The target was an SKP1-like protein from Pentapetalae.

Target sequence: MSSTRKITLKSSDGETFEVDEAVALESQTIKHMIEDDCADSGIPLPNVTSKILAKVIEYCKKHVDAAAAEEKPNEDELKSWDSEFVKVDQATLFDLILAANYLNIKNLLDLTCQTVADMIKGKTPEEIRKTFNIKNDFSPEEEEEVRRENQWAFE

Starting minibinder sequence: RAMSREELRELRSLFRRLKRKLKELAIIDADDDGDSDEARERYEELLQEIQELAQQIAKVIEDYKERNQ

Computed backbone of the complex, before any changes:
């Protein structure tokens, strides 16, 4: 009979998440905080927004559940799930890299880094644009931001 | 094991620059002016810049992967 101890995580924007301890232990950073008895009042994660933390928890829970299953999971089924998990826009993918690195979740960091490599290696710039889902339109604010960034070089 | 702070800072900068160049490319593709010499020259310059940024991103990732063998 496994314990169902809950660990409270607090995102950088103030949202709280309650997760099973097994899910939290997928992060070596959080594991060290639990081992240091820093978990009873919630573990603040000042570098991870609630949007990104929710996705990290989803990944960790899926992998914990797969490892705990009585039948050995089909490796291809979990890999297919991972492939769908990283079908996100480029900004979200980068934020997942940052979160996986900060939280020291090696398999998530490996997955997200490989996803970036696959999006760009051996592709033309046109193919890269399609992969990153970049629209043909700028908003007026985005166009002004691009022009302003070029002008900073003149002081 | 993990990426250094310096590697993450570099990766963030490269991603931001790549996204900006891809948006510039999308503007040129949406332009109905046709094939002016100036538009072609800027288009080819953007392709080269995008490819250089992509190679730099790939290198940061490959360095991470190699040390985590």
């Amino acid at each position: 009979m496994s314990s169902t101890r809950k660990i409270t995580l607090k995102s950088s924007d103030g949202e709280t998440f309650e997760v099973d301890e097994a899910v939290a232990l997928e992060s070596q950073t959080i594991k060290h905080m639990i081992e240091d008895d820093c978990a009873d009042s919630g573990i603040p994660l000042p570098n991870v927004t609630s949007k990104i933390l929710a996705k990290v928890i989803e990944y960790c829970k899926k992998h914990v559940d797969a490892a705990a299953a009585e039948e050995k999971p089909n490796e291809d089924e979990l890999k297919s799930w991972d492939s769908e998990f990283v079908k996100v826009d480029q900004a979200t993918l980068f934020d997942l890299i940052l979160a996986a690195n900060y939280l020291n979740i090696k398999n998530l960091l490996d997955l997200t880094c490989q996803t970036v490599a696959d999006m760009i290696k051996g592709k033309t710039p046109e193919e890269i644009r399609k992969t990153f889902n970049i629209k043909n339109d700028f908003s007026p604010e985005e166009e002004e931001e691009v022009r302003r960034e070029n002008q900073w070089a003149f002081e | 094991r993990a990426m250094s702070r310096e590697e993450l800072r570099e990766l963030r900068s490269l991603f931001r620059r790549l996204k900006r160049k891809l948006k510039e490319l999308a503007i040129i593709d949406a332009d109905d002016d046709g094939d002016s010499d100036e538009a072609r020259e800027r288009y080819e310059e953007l392709l080269q810049e995008i490819q250089e940024l992509a190679q730099q991103i790939a290198k940061v990732i490959e360095d991470y992967k190699e040390r985590n063998q």

All structures and binding effects here were computed rather than measured, and they could be mistaken.

The first candidate, with tyrosine in place of the binder's Phe15, was predicted to engage the target less strongly than the starting design. From the first helix, phenylalanine had rested against the target's Phe94 and Val116. The variant could not be placed reliably, perhaps because this greasy patch suited a hydroxyl poorly.

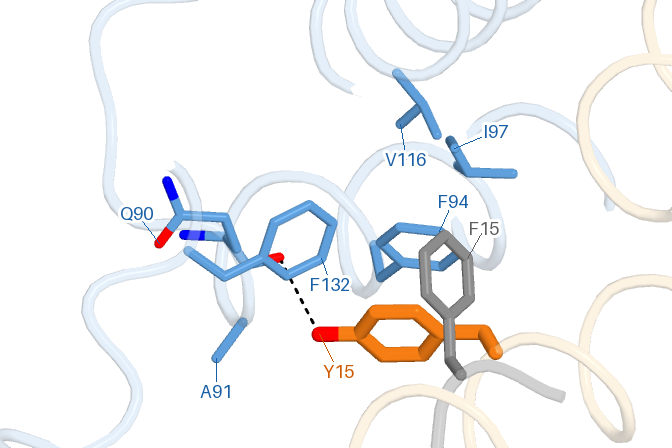
Tyrosine in place of Phe15 near the target's Phe94 and Val116, with the old side chain gray, the new one orange and target residues blue. The close-ups each come from a single predicted structure, whose polar contacts are dashed; the description keeps to bonds found in a majority of the models.

Asparagine in place of the binder's Asp33 seemed to leave predicted affinity where it was. This loop position went from having no stable partner to touching the target's Phe154, as did the binder's Asp31. The added contact apparently counted for little, and the starting design remained the incumbent.

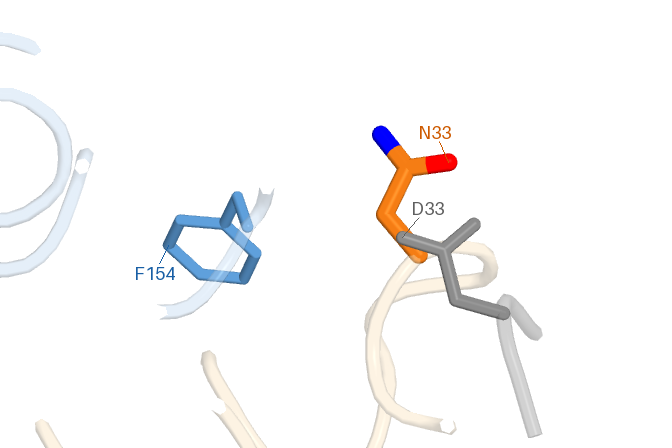
Asparagine in place of Asp33, with the target's Phe154.

Tryptophan in place of the binder's Tyr64 was a predicted downgrade. On the second helix, tyrosine had lain against the target's Leu109 and Cys113 and hydrogen-bonded to its Asp110. Tryptophan touched the same residues but lost the hydrogen bond, which probably explained the decline.

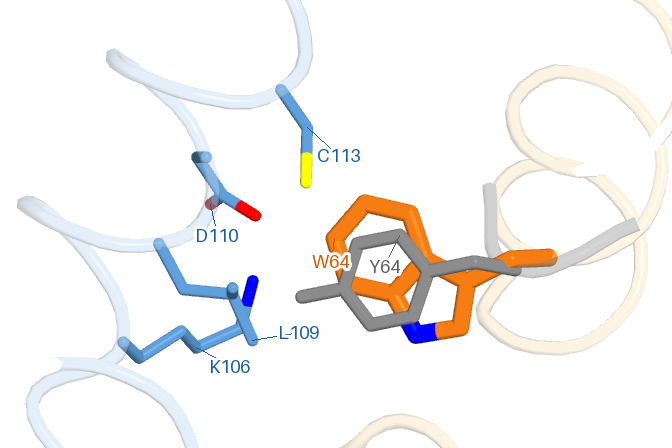
Tryptophan in place of Tyr64, with the target's Leu109, Asp110 and Cys113.

With aspartate in place of its Glu62, the binder engaged the target more strongly in the prediction, and this candidate became the incumbent. The second-helix salt bridge to the target's Lys121 survived, and the binder's Ala58 now met that lysine too. The shorter acid may have drawn it closer to the helix.

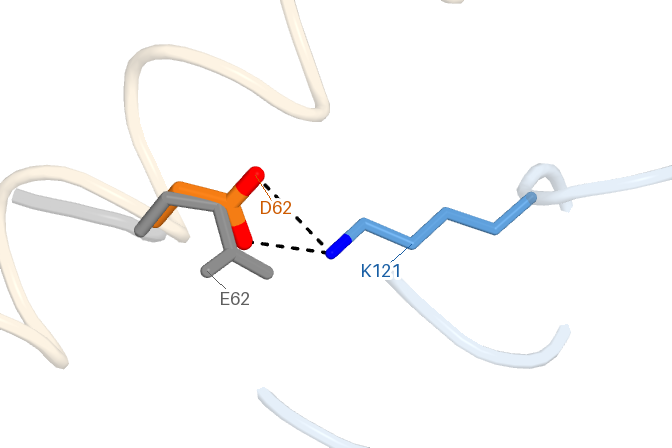
Aspartate in place of Glu62, with the target's Lys121.

Leucine in place of the binder's Glu24 appeared to leave modelled affinity unchanged and was not kept. This first-helix position, previously without a steady partner, now reached the target's Asn150 and Phe154. Nearby packing also grew, but the binder's Tyr43 lost its hydrogen bond to the target's Glu126.

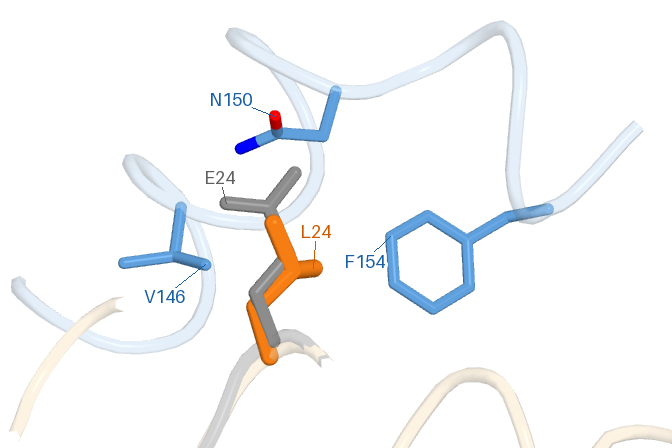
Leucine in place of Glu24 near the target's Asn150 and Phe154, with the old binder laid onto the new pose.

Glutamate in place of the binder's Arg9 was neutral for predicted binding and was set aside. Neither side chain held a lasting contact from this first-helix position, which likely explained why reversing the charge was tolerated.

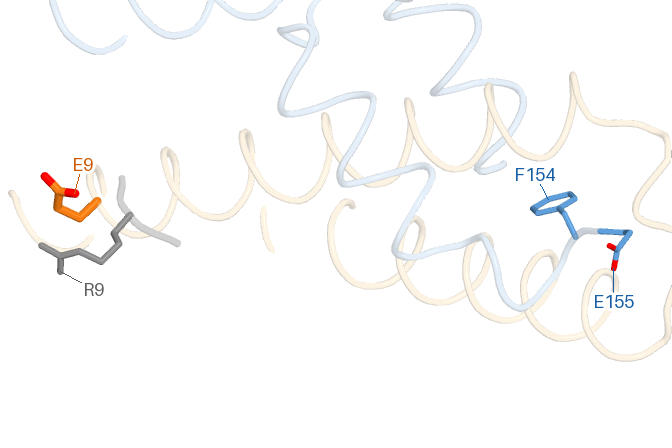
Glutamate in place of Arg9, with the target's Phe154 and Glu155.

The candidate with glycine in place of the binder's Tyr64 was predicted to engage the target far less strongly than the incumbent. No dependable bound arrangement emerged. Glycine removed both the ring and the hydroxyl, and it also tends to loosen helices. Together with the tryptophan result, this suggested that both packing and the hydrogen bond to the target's Asp110 mattered.

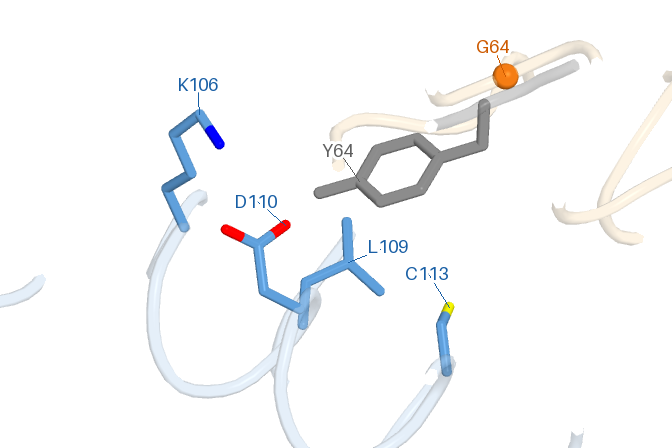
Glycine in place of Tyr64, laid onto the earlier design's pose, with the target's Leu109, Asp110 and Cys113.

Serine in place of the binder's Asn68 seemed to leave expected affinity as it was, so the incumbent stood. At the end of the second helix, asparagine had only grazed the target's Lys106, and serine brushed Lys106 and Asp110. Either small polar residue apparently suited this charged edge.

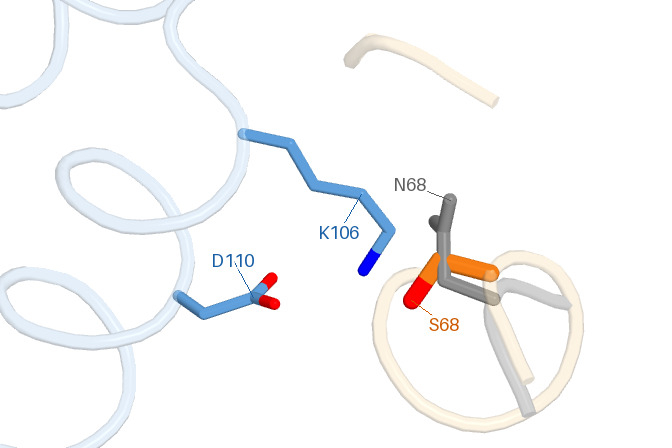
Serine in place of Asn68, with the target's Lys106 and Asp110.

Arginine in place of the binder's Tyr43 counted as neutral in the prediction and was not adopted. Tyrosine had hydrogen-bonded from the second helix to the target's Glu126, whereas arginine found no regular partner. That bond therefore looked dispensable.

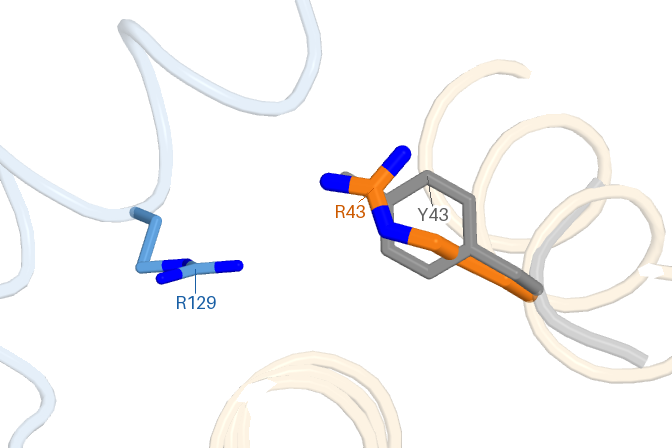
Arginine in place of Tyr43 near the target's Arg129, with the old binder laid onto the new pose.

With asparagine in place of its Met3, the binder was predicted to engage the target much more weakly than the incumbent, and its placement became uncertain. Methionine, in the N-terminal loop, had made a backbone hydrogen bond to the target's Asn101. That bond alone did not explain the loss, but a polar side chain may have been unwelcome near the target's Ile97, Leu109 and Cys113.

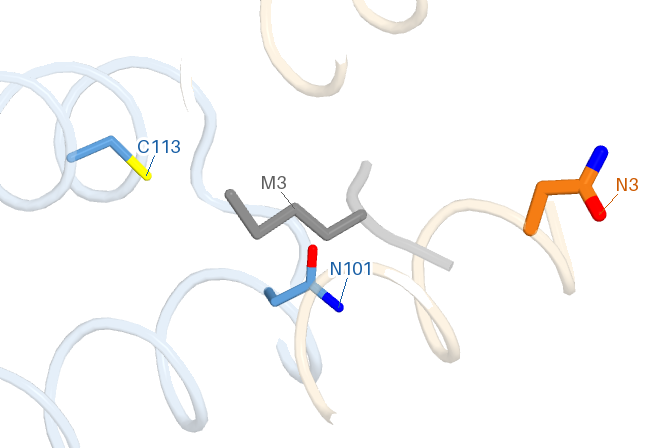
Asparagine in place of Met3, laid onto the earlier design's pose, with the target's Asn101 and Cys113.

Leucine in place of the binder's Met3 appeared to raise predicted affinity, and it joined Asp62 in a new incumbent. The backbone bond to the target's Asn101 persisted, while the binder's Lys19, Leu25 and Arg42 gained contact with the target's Ile134, Pro125 and Trp152, respectively. Leucine, hydrophobic like methionine but less flexible, may have seated the loop better, consistent with the asparagine result.

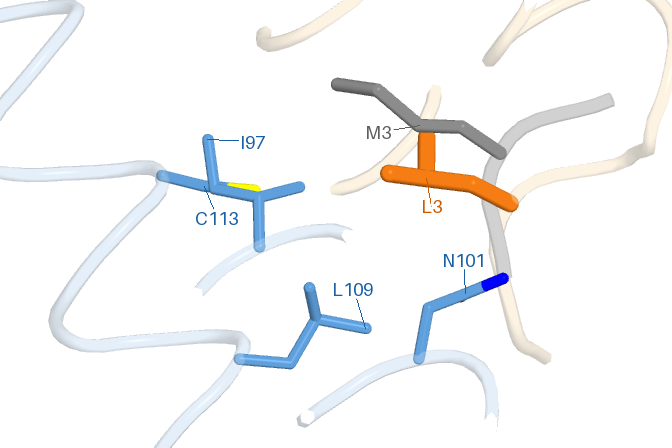
Leucine in place of Met3, with the target's Ile97, Asn101, Leu109 and Cys113.

Arginine in place of the binder's Lys23 was a neutral substitution for modelled binding and was dropped. Both side chains reached from the first helix to the target's Ile134 and Phe138, but arginine lacked lysine's salt bridge to the target's Asp137. Packing by the long side chain seemed to matter more than that pairing.

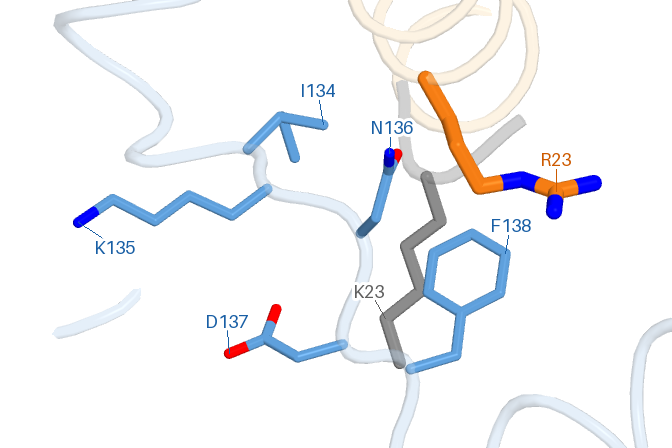
Arginine in place of Lys23, with the target's Ile134, Asp137 and Phe138.

The candidate with methionine in place of the binder's Glu24 was predicted to engage the target about as strongly as the incumbent, which stayed. Glutamate had by then lain against the target's Val146, close to the like charge of its Glu149. Methionine removed that repulsion and also reached the target's Asn150 and Phe154, but the binder's Asp29 lost its salt bridge to the target's Arg129. As with leucine here, gains and losses may have cancelled.

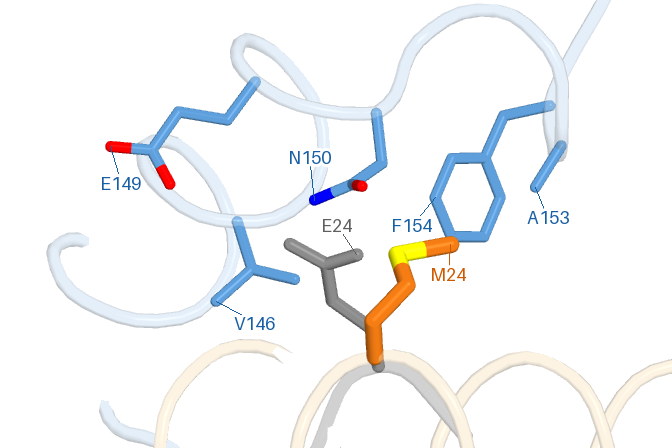
Methionine in place of Glu24, with the target's Val146, Glu149, Asn150 and Phe154.

Phenylalanine in place of the binder's Asn68 seemed to lower computed affinity. Both residues touched the target's Lys106, though the binder's distant Arg42 lost contact with the target's Trp152. The contacts offered no clear explanation, but a bulky ring may have suited this edge less well than asparagine or serine.

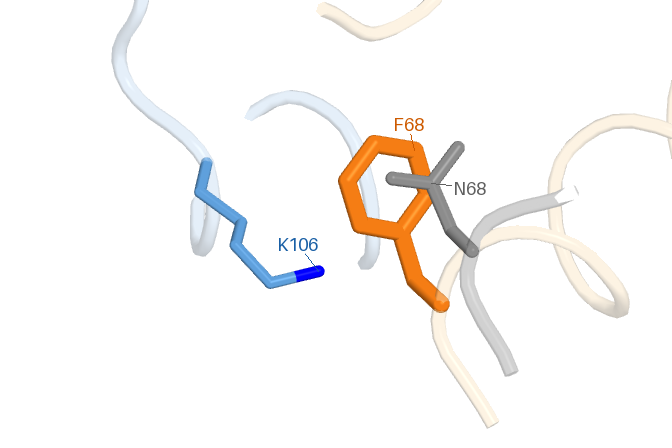
Phenylalanine in place of Asn68, with the target's Lys106.

Aspartate in place of the binder's Glu38 was predicted to be neutral and was not carried forward. On the second helix, glutamate had only skimmed the target's Trp152, and the shorter acid made no steady contact. The binder's Lys19 and Ala54 also lost some packing, at no evident cost.

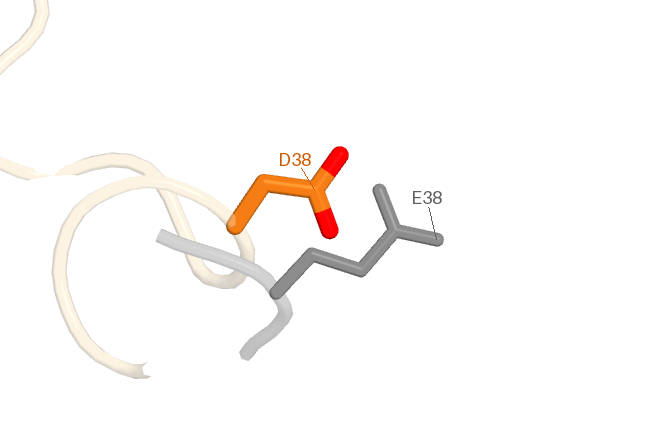
Aspartate in place of Glu38, with the old binder laid onto the new pose and no target residue close enough to draw.

With arginine in place of its Leu47, the binder was predicted to engage the target more strongly, and this candidate became the incumbent. Leucine had leaned from the second helix on the target's Pro125. Arginine kept that contact and added packing and a salt bridge with the neighbouring Glu126. Its long stem and charged tip probably served both residues, outweighing the packing lost at the binder's Leu25 and Arg42.

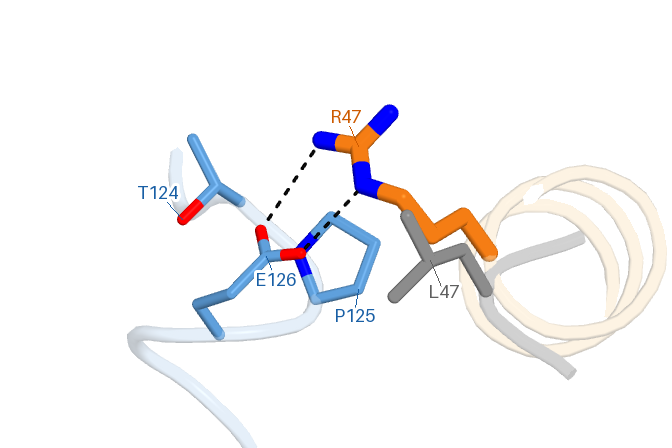
Arginine in place of Leu47, with the target's Pro125 and Glu126.

The best design overall carried Leu3, Arg47 and Asp62. Its predicted binding was far better than that of the starting design, and its interface was modelled with confidence.

Final sequence: RALSREELRELRSLFRRLKRKLKELAIIDADDDGDSDEARERYEELRQEIQELAQQIAKVIDDYKERNQ

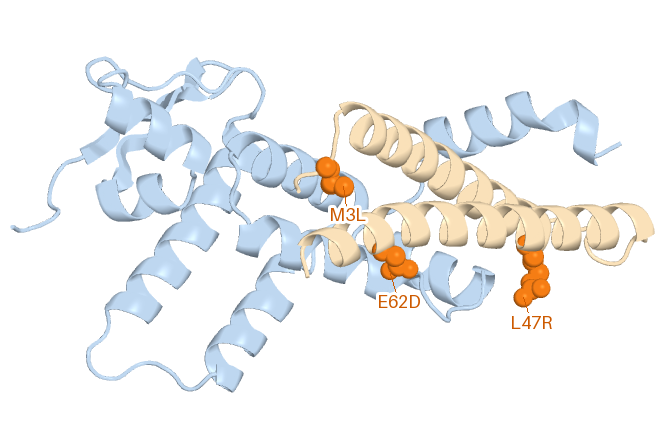
The whole final complex, with the target pale blue, the binder pale orange and the side chains that differ from the start as orange spheres.

The predictions favored a hydrophobic core with well-matched polar groups around it. The binder's Phe15 sat against the target's Phe94, Val116 and Phe132, and its Tyr64 supplied a ring for the target's Leu109 and Cys113 and a hydroxyl for Asp110. Binder position 3 did best with leucine, its backbone bonded to the target's Asn101. The binder's Leu8, Leu11, Leu18, Leu22, Ile57 and Ile61 extended the nonpolar face, though they were never varied. Among charged groups, the predictions preferred a short acid at binder position 62 for the target's Lys121, and arginine at 47 for the target's Pro125 and Glu126.

Substitutions to avoid, by the same predictions, were tyrosine at binder position 15, tryptophan or especially glycine at 64, asparagine at 3 and phenylalanine at 68. Binder positions 9, 23, 24, 33, 38 and 43 tolerated what was tried, and extra contact with the target's Phe154 brought no predicted benefit.